Biochemist: The target is a polymerase beta nucleotidyltransferase domain-containing protein from Bacillota.

Target sequence: MNTLTKSNKMIVKQIRERMELFESFEQVYLFGSVLNFSTTYNDIDILIIYKEYSSEIGEQFKIIAEELGKVCGSFIDLTALSVEEEKDVVFLKKLKSHYLQMK

Starting minibinder: PPPRVRAIQASRRGDLYRLVYRQNGELMVEVRYDARSDELEVEISGEIDEEELREVLRRMYSLLREMVEARRRRQ

Here is the predicted structure of the unmutated complex.
Amino acid sequence: MNTLTKSNKMIVKQIRERMELFESFEQVYLFGSVLNFSTTYNDIDILIIYKEYSSEIGEQFKIIAEELGKVCGSFIDLTALSVEEEKDVVFLKKLKSHYLQMK
Amino acid sequence: PPPRVRAIQASRRGDLYRLVYRQNGELMVEVRYDARSDELEVEISGEIDEEELREVLRRMYSLLREMVEARRRRQ
Repeated sequence: MNTLTKSNKMIVKQIRERMELFESFEQVYLFGSVLNFSTTYNDIDILIIYKEYSSEIGEQFKIIAEELGKVCGSFIDLTALSVEEEKDVVFLKKLKSHYLQMK
Repeated sequence: PPPRVRAIQASRRGDLYRLVYRQNGELMVEVRYDARSDELEVEISGEIDEEELREVLRRMYSLLREMVEARRRRQ
């Protein structure tokens, strides 16, 4: 965390204060430029891992878009994989520990 | 103005793969792949500019191929 700018720390805090938006998901991670101290971020990159797709999961993505769009001054880029697809793709491993687990 | 929230979501049920791209929660692109028949369907249901569509489809295809290839290696 010592590598985060004031602006990036505020974004992380805003998301942590709203983790109920992600209650239906198994895991949530931040990654990308928001975690770098030396760059001005352009996007907030979020990885969501969910158990199984349902219409309720789809509706939750809409709610997340609405609520985070209201509070974040940055663009948000979501990647959502099921648990089974994450096992196949190994997205987290490819990030080489450059992520922050939020849930 | 560009969408504030963009999302790619991927899932599979058996041999049927589904990837979805949303802008501000609204469905814009859906990709469905049936690994049994090797058939791919792409549906564009919203207004999306050509440059963004190319980028999104590249990301979605790359993810789809990784999922399909990874499962084939386990069989």

Structural biologist: All the structures and binding outcomes here are computed predictions, not experimental measurements.

Biochemist: The first trial puts Arg6Glu, Arg22Lys and Arg59Ala into the binder. What happens?

Structural biologist: It ranks far worse than the start, our reference, and the model cannot place it reliably. Binder Arg6, on the first strand, had salt bridges to target Asp43 and Asp77, and helical Arg59 also paired with Asp77; Arg22 only grazed the target. Losing both positive charges and adding a negative one plausibly repels this acidic patch, though no substitution is tested alone.

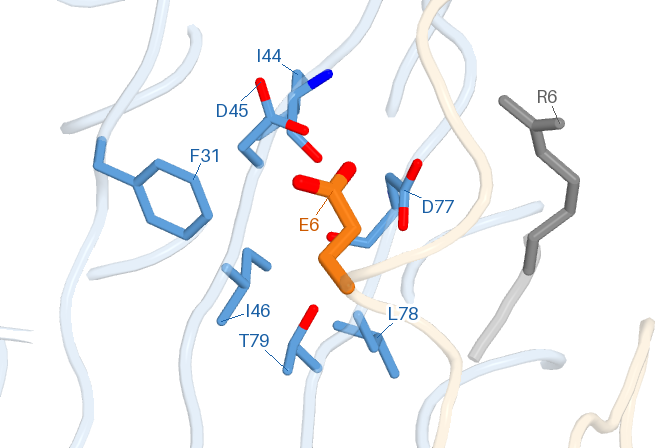
Arg6Glu overlaid on the earlier pose near target Asp45 and Asp77, with the old side chain gray, the new one orange and target residues blue. Dashes in these pictures mark polar contacts in a single prediction; the text goes by what most predictions agree on, which may be fewer bonds.

Biochemist: What about Pro2Thr, Arg6Gln and Arg18Tyr?

Structural biologist: Predicted affinity is lower. Binder Gln6 keeps its backbone pairing but trades the salt bridges for a hydrogen bond to target Asp77. Thr2 loses proline's contact with target Phe75, while Tyr18 settles against target Tyr53. Their effects cannot be separated.

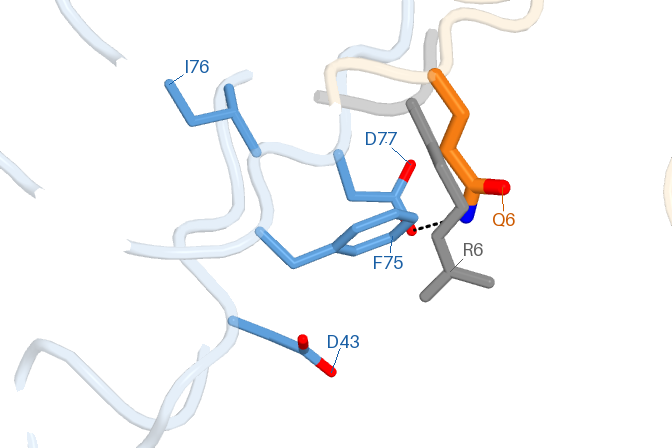
Arg6Gln beside target Asp43, Phe75 and Asp77.

Biochemist: And Arg18Phe, Asn24Tyr and Glu66Asp?

Structural biologist: This ranks worse. The shorter Asp66, on the binder's helix, still pairs with target Lys94; Tyr24 reaches target Lys62, and Phe18 finds no lasting partner. Binder Val5 and Leu63 lose hydrophobic contacts, which may explain the decline.

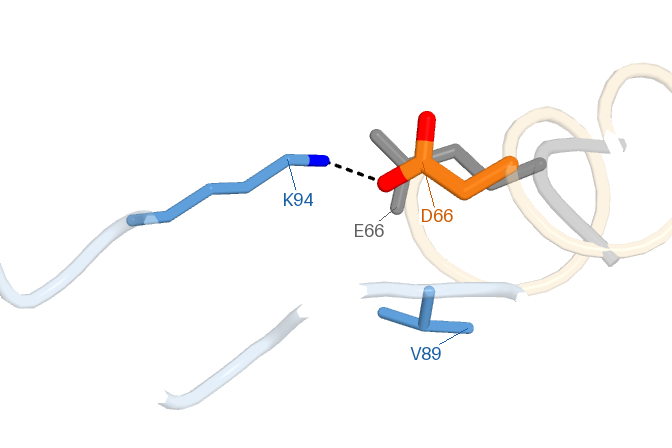
Glu66Asp with target Val89 and Lys94.

Biochemist: What does Arg12His do, on the first strand?

Structural biologist: The design is more likely to bind, by the model, and becomes the reference. Arginine's salt bridge to target Glu85 gives way to packing and hydrogen bonds with that residue, including one from the binder's backbone. A closer fit may outweigh the lost charge.

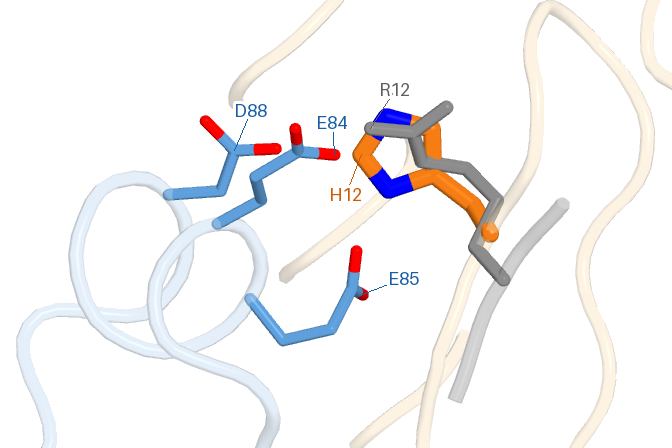
Arg12His near target Glu84, Glu85 and Asp88.

Biochemist: Then His12Leu?

Structural biologist: That lowers predicted affinity. The backbone hydrogen bond to target Glu85 survives, but histidine's side-chain bond and packing go. Leucine seems to fit this acidic spot less well.

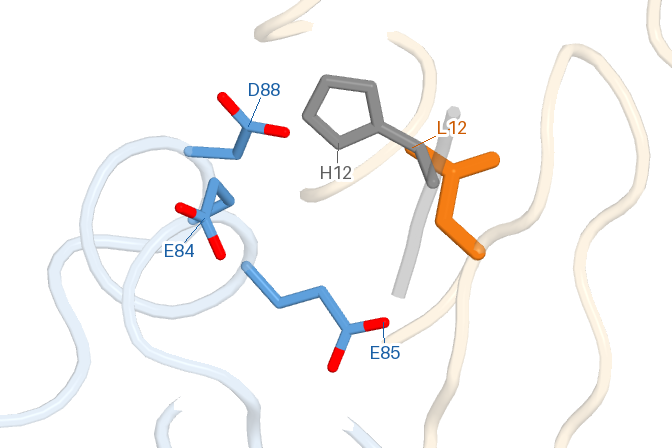
His12Leu near target Glu84, Glu85 and Asp88.

Biochemist: How does Leu63Phe fare, in the helix?

Structural biologist: It ranks worse. Leucine rested on target Leu81 and Val89. The ring keeps Val89 and reaches the target's Thr79 and Phe91, but leaves Leu81, and binder Ala10 loses a backbone bond to target Ser82. The extra bulk may disturb the strand pairing.

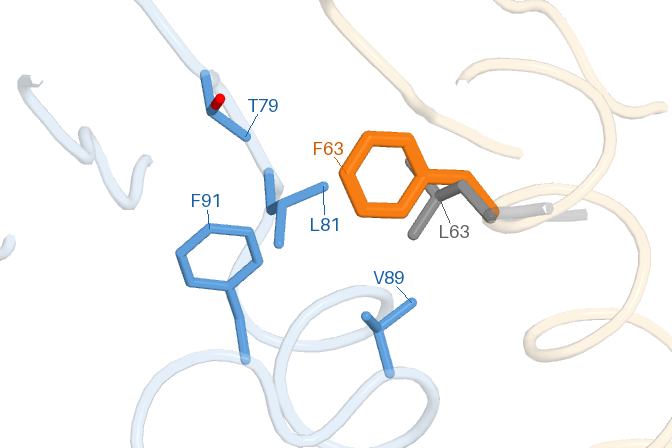
Leu63Phe among target Thr79, Leu81, Val89 and Phe91.

Biochemist: And Arg74Met, near the binder's C-terminus?

Structural biologist: By the model, binding is less likely. Arginine formed a salt bridge with target Asp88, which methionine hardly reaches, so the charge appears useful.

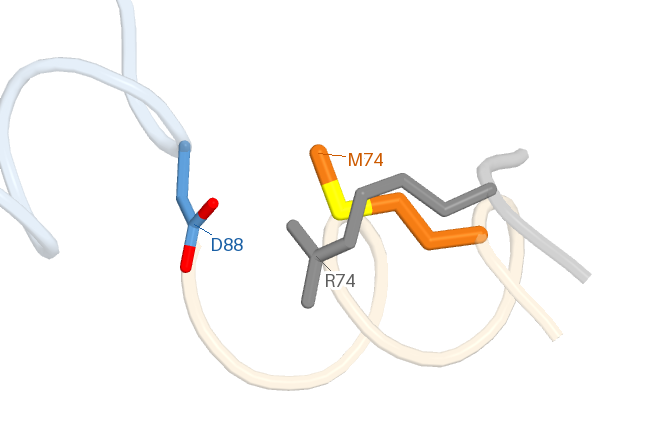
Arg74Met beside target Asp88.

Biochemist: What about Leu63Lys?

Structural biologist: It ranks far worse, with no dependable binding pose. Putting a charge where leucine met the target's hydrophobic Leu81 and Val89 is probably costly, since lysine prefers to stay hydrated.

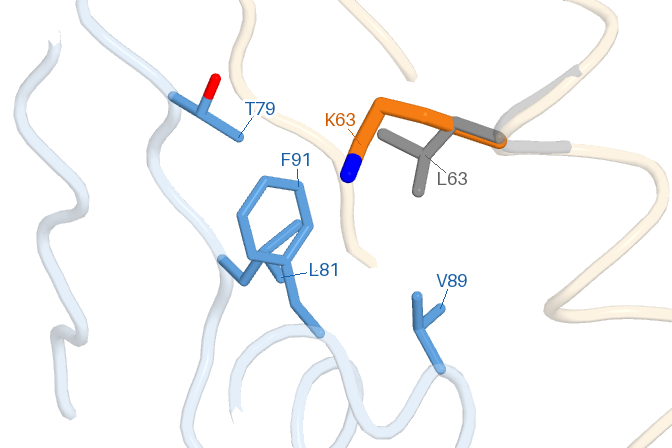
Leu63Lys overlaid on the earlier pose, near target Leu81, Val89 and Phe91.

Biochemist: Back on the first strand, Gln9Leu?

Structural biologist: Predicted affinity is far higher, making this the reference. Glutamine lay against target Tyr50, Tyr53 and Ala80; leucine keeps those and adds Phe61. A nonpolar side chain likely suits this aromatic pocket better than an amide. Nearby, binder Ser11 gains contact with target Tyr53.

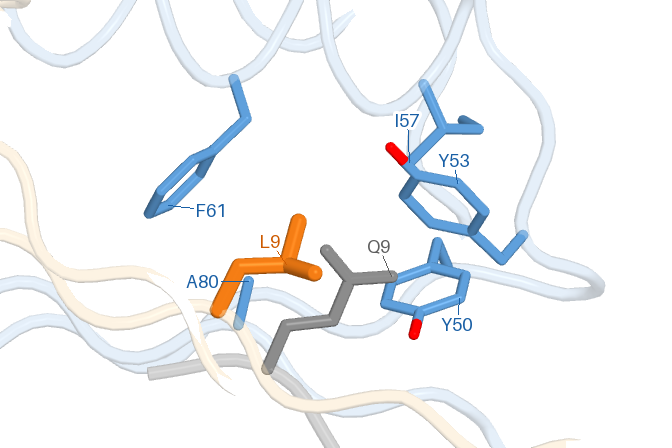
Gln9Leu among target Tyr50, Tyr53, Phe61 and Ala80.

Biochemist: Now Leu9Phe, His12Arg and Glu43Val together?

Structural biologist: The combination ranks far worse. Binder Phe9 keeps leucine's partners and adds target Ile57, Arg12 exchanges hydrogen bonds for salt bridges to target Glu85 and Asp88, and position 43 stays off the interface. Binder Ser11 and Arg18 lose interactions with target Tyr53. The ring may crowd the pocket, but the contacts don't settle it.

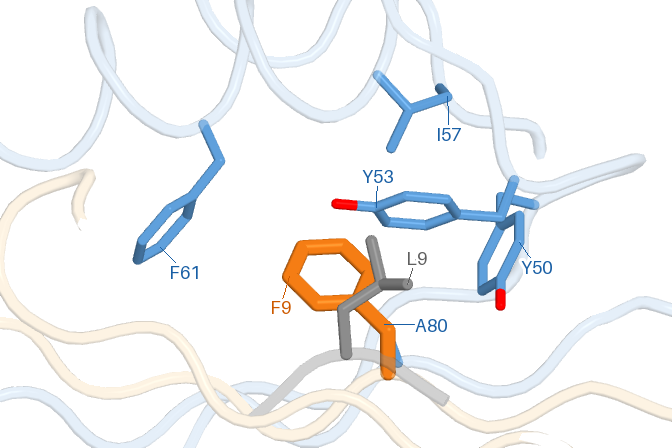
Leu9Phe among target Tyr50, Tyr53, Ile57 and Phe61.

Biochemist: And Pro2Tyr, Leu9Gln and Arg74Phe?

Structural biologist: The model finds binding far less likely. Binder Tyr2 leaves target Phe75, Phe74 forfeits the salt bridge to target Asp88, and Gln9 makes the pocket's occupant polar again, despite hydrogen bonding to target Tyr50. The last two fit the earlier single substitutions, though their shares are unknown.

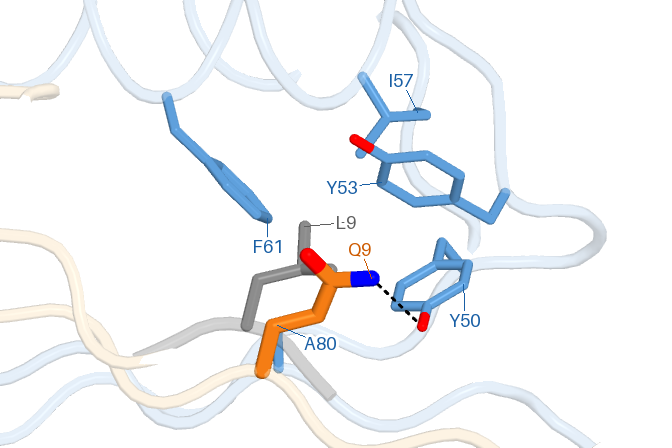
Leu9Gln among target Tyr50, Tyr53 and Phe61.

Biochemist: What does Pro2Ile do alone?

Structural biologist: Predicted affinity is about the same, and the reference stays. In the binder's N-terminal loop, isoleucine leans on target Phe75 as proline did, so proline's ring seems dispensable.

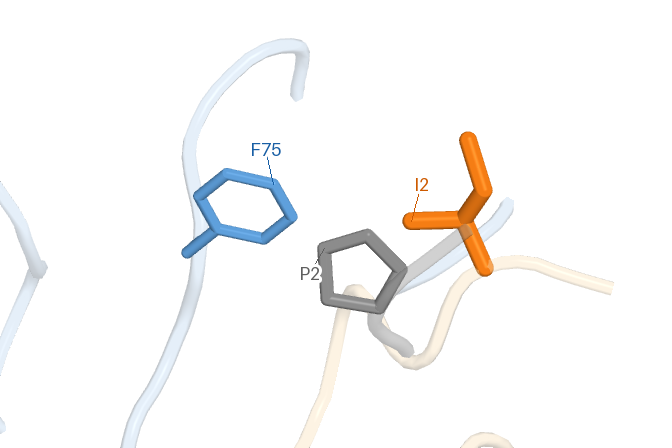
Pro2Ile against target Phe75.

Biochemist: How about Arg6Lys, His12Arg and Asn24Asp?

Structural biologist: This ranks better, and all three carry into the new reference. Binder Lys6 keeps its backbone bonds to target Ile76 and Leu78 but loses the Asp77 salt bridge. Arg12 now forms salt bridges with target Glu84 and Glu85, while Asp24, in a loop, has no steady partner. Those bridges may help, but Arg12 ranked below histidine earlier, so the source of the gain is unclear.

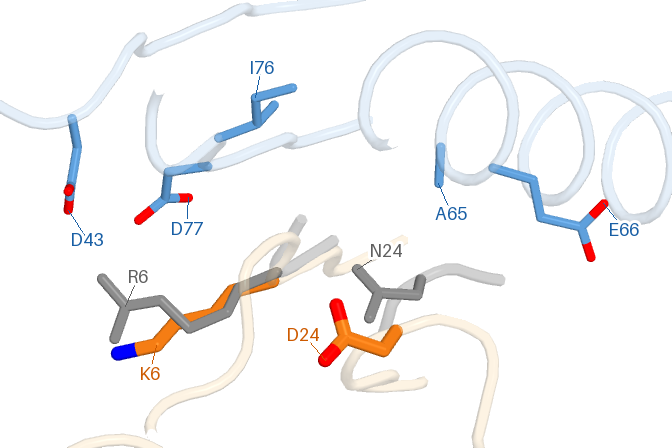
Arg6Lys and Asn24Asp with target Asp43, Ala65, Glu66, Ile76 and Asp77.

Biochemist: Then Pro2Ala, Lys6Arg and Met67Leu?

Structural biologist: The ranking is essentially unchanged, so none is kept. Binder Ala2 only brushes target Phe75, Arg6 makes the same backbone bonds as lysine, and helical Leu67 covers target Glu85 and Val89 as methionine did. These look tolerated, unless their effects cancel.

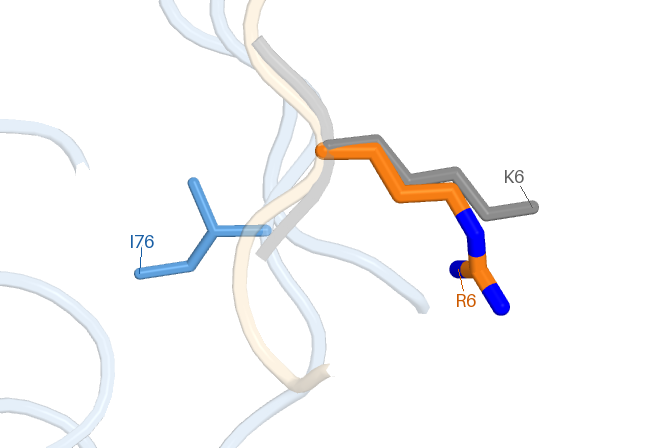
Lys6Arg beside target Ile76.

Biochemist: What of Ala7Trp, Arg18Leu and Ala70Lys?

Structural biologist: Predicted affinity is far lower. Binder Trp7 meets target Phe61 and Leu78, and Lys70 meets target Asp88, just as the alanines did; Leu18 loses a faint touch on target Tyr53. Binder Arg12 also loses its bridge to target Glu84. Bulk at the alanine sites may pry the interface apart, but neither is isolated.

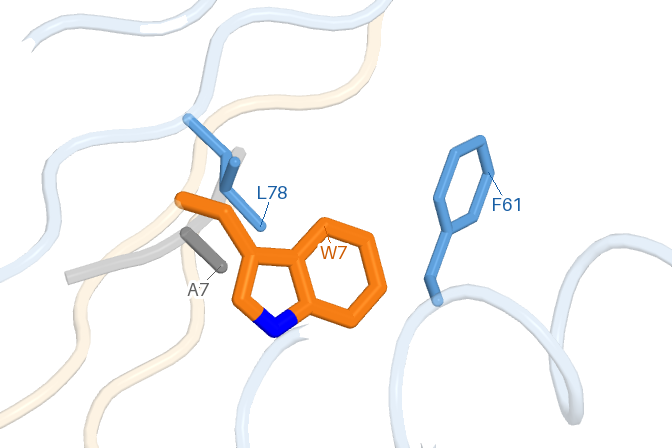
Ala7Trp against target Phe61 and Leu78.

Biochemist: And Arg22Leu, on the second strand?

Structural biologist: It ranks about level with the reference, which stands. Leucine removes a positive charge beside target Lys62 and packs against that residue and Phe61. That looks favorable, and the contacts don't explain the lack of a gain.

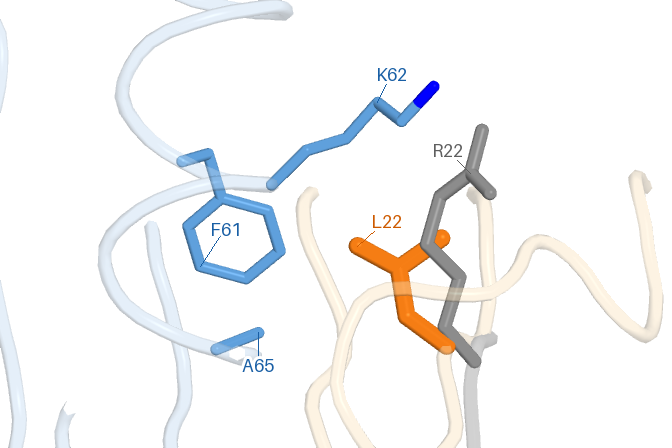
Arg22Leu near target Phe61, Lys62 and Ala65.

Biochemist: What happens with Arg12Phe?

Structural biologist: By the model, it is about as likely to bind, so arginine stays. The salt bridges to target Glu84 and Glu85 give way to ring packing on both and a backbone hydrogen bond to Glu85. Histidine, arginine and phenylalanine all have flat groups that can lie against Glu85, which leucine lacks, so shape may matter more than charge.

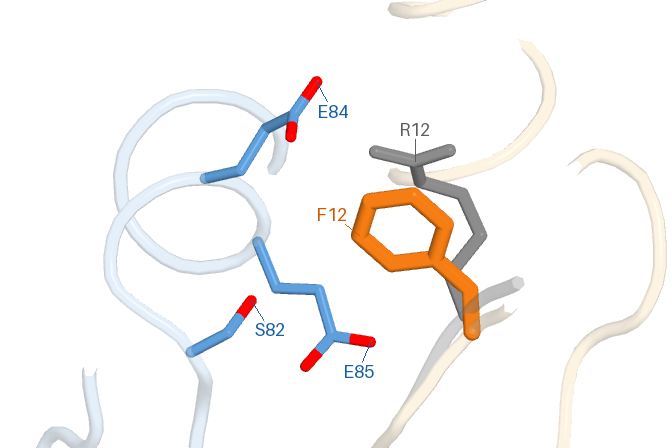
Arg12Phe near target Ser82, Glu84 and Glu85.

Biochemist: Which design is best overall?

Structural biologist: The one carrying Arg6Lys, Gln9Leu and Asn24Asp, with position 12 back at arginine. It ranks far better than the start, with a confidently predicted interface.

Final sequence: PPPRVKAILASRRGDLYRLVYRQDGELMVEVRYDARSDELEVEISGEIDEEELREVLRRMYSLLREMVEARRRRQ

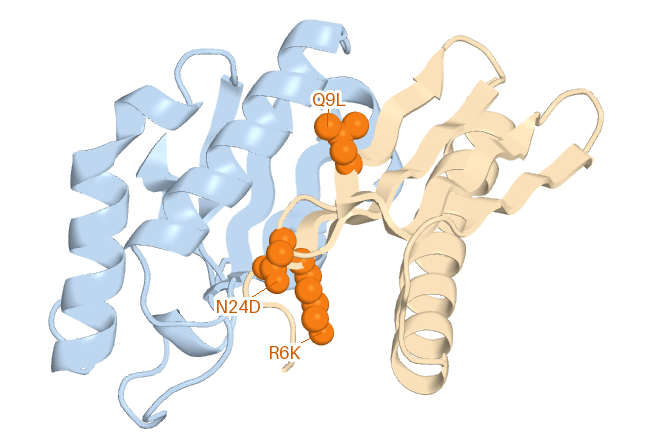
The whole final complex, target pale blue and binder pale orange, with side chains that differ from the start as orange spheres.

Biochemist: So what does this target want from a binder?

Structural biologist: The predictions favor a strand that pairs, through binder positions 4, 6, 8 and 10, with the backbone of target Ile76, Leu78 and Ala80. Leucine at 9, against target Tyr53 and Phe61, gives the clearest single gain. Position 12 suits a side chain that packs on target Glu85: histidine, arginine or phenylalanine rather than leucine. On the helix, they favor leucine at 63 against target Leu81 and Val89, and arginine at 74 for target Asp88. Binder positions 2 and 22 allow some variation.

They disfavor glutamine at 9, phenylalanine or especially lysine at 63, and an uncharged residue at 74. More tentatively, since the evidence comes from combined substitutions, they favor keeping binder positions 6 and 59 positive near target Asp77, keeping 7 and 70 small, and avoiding phenylalanine at 9.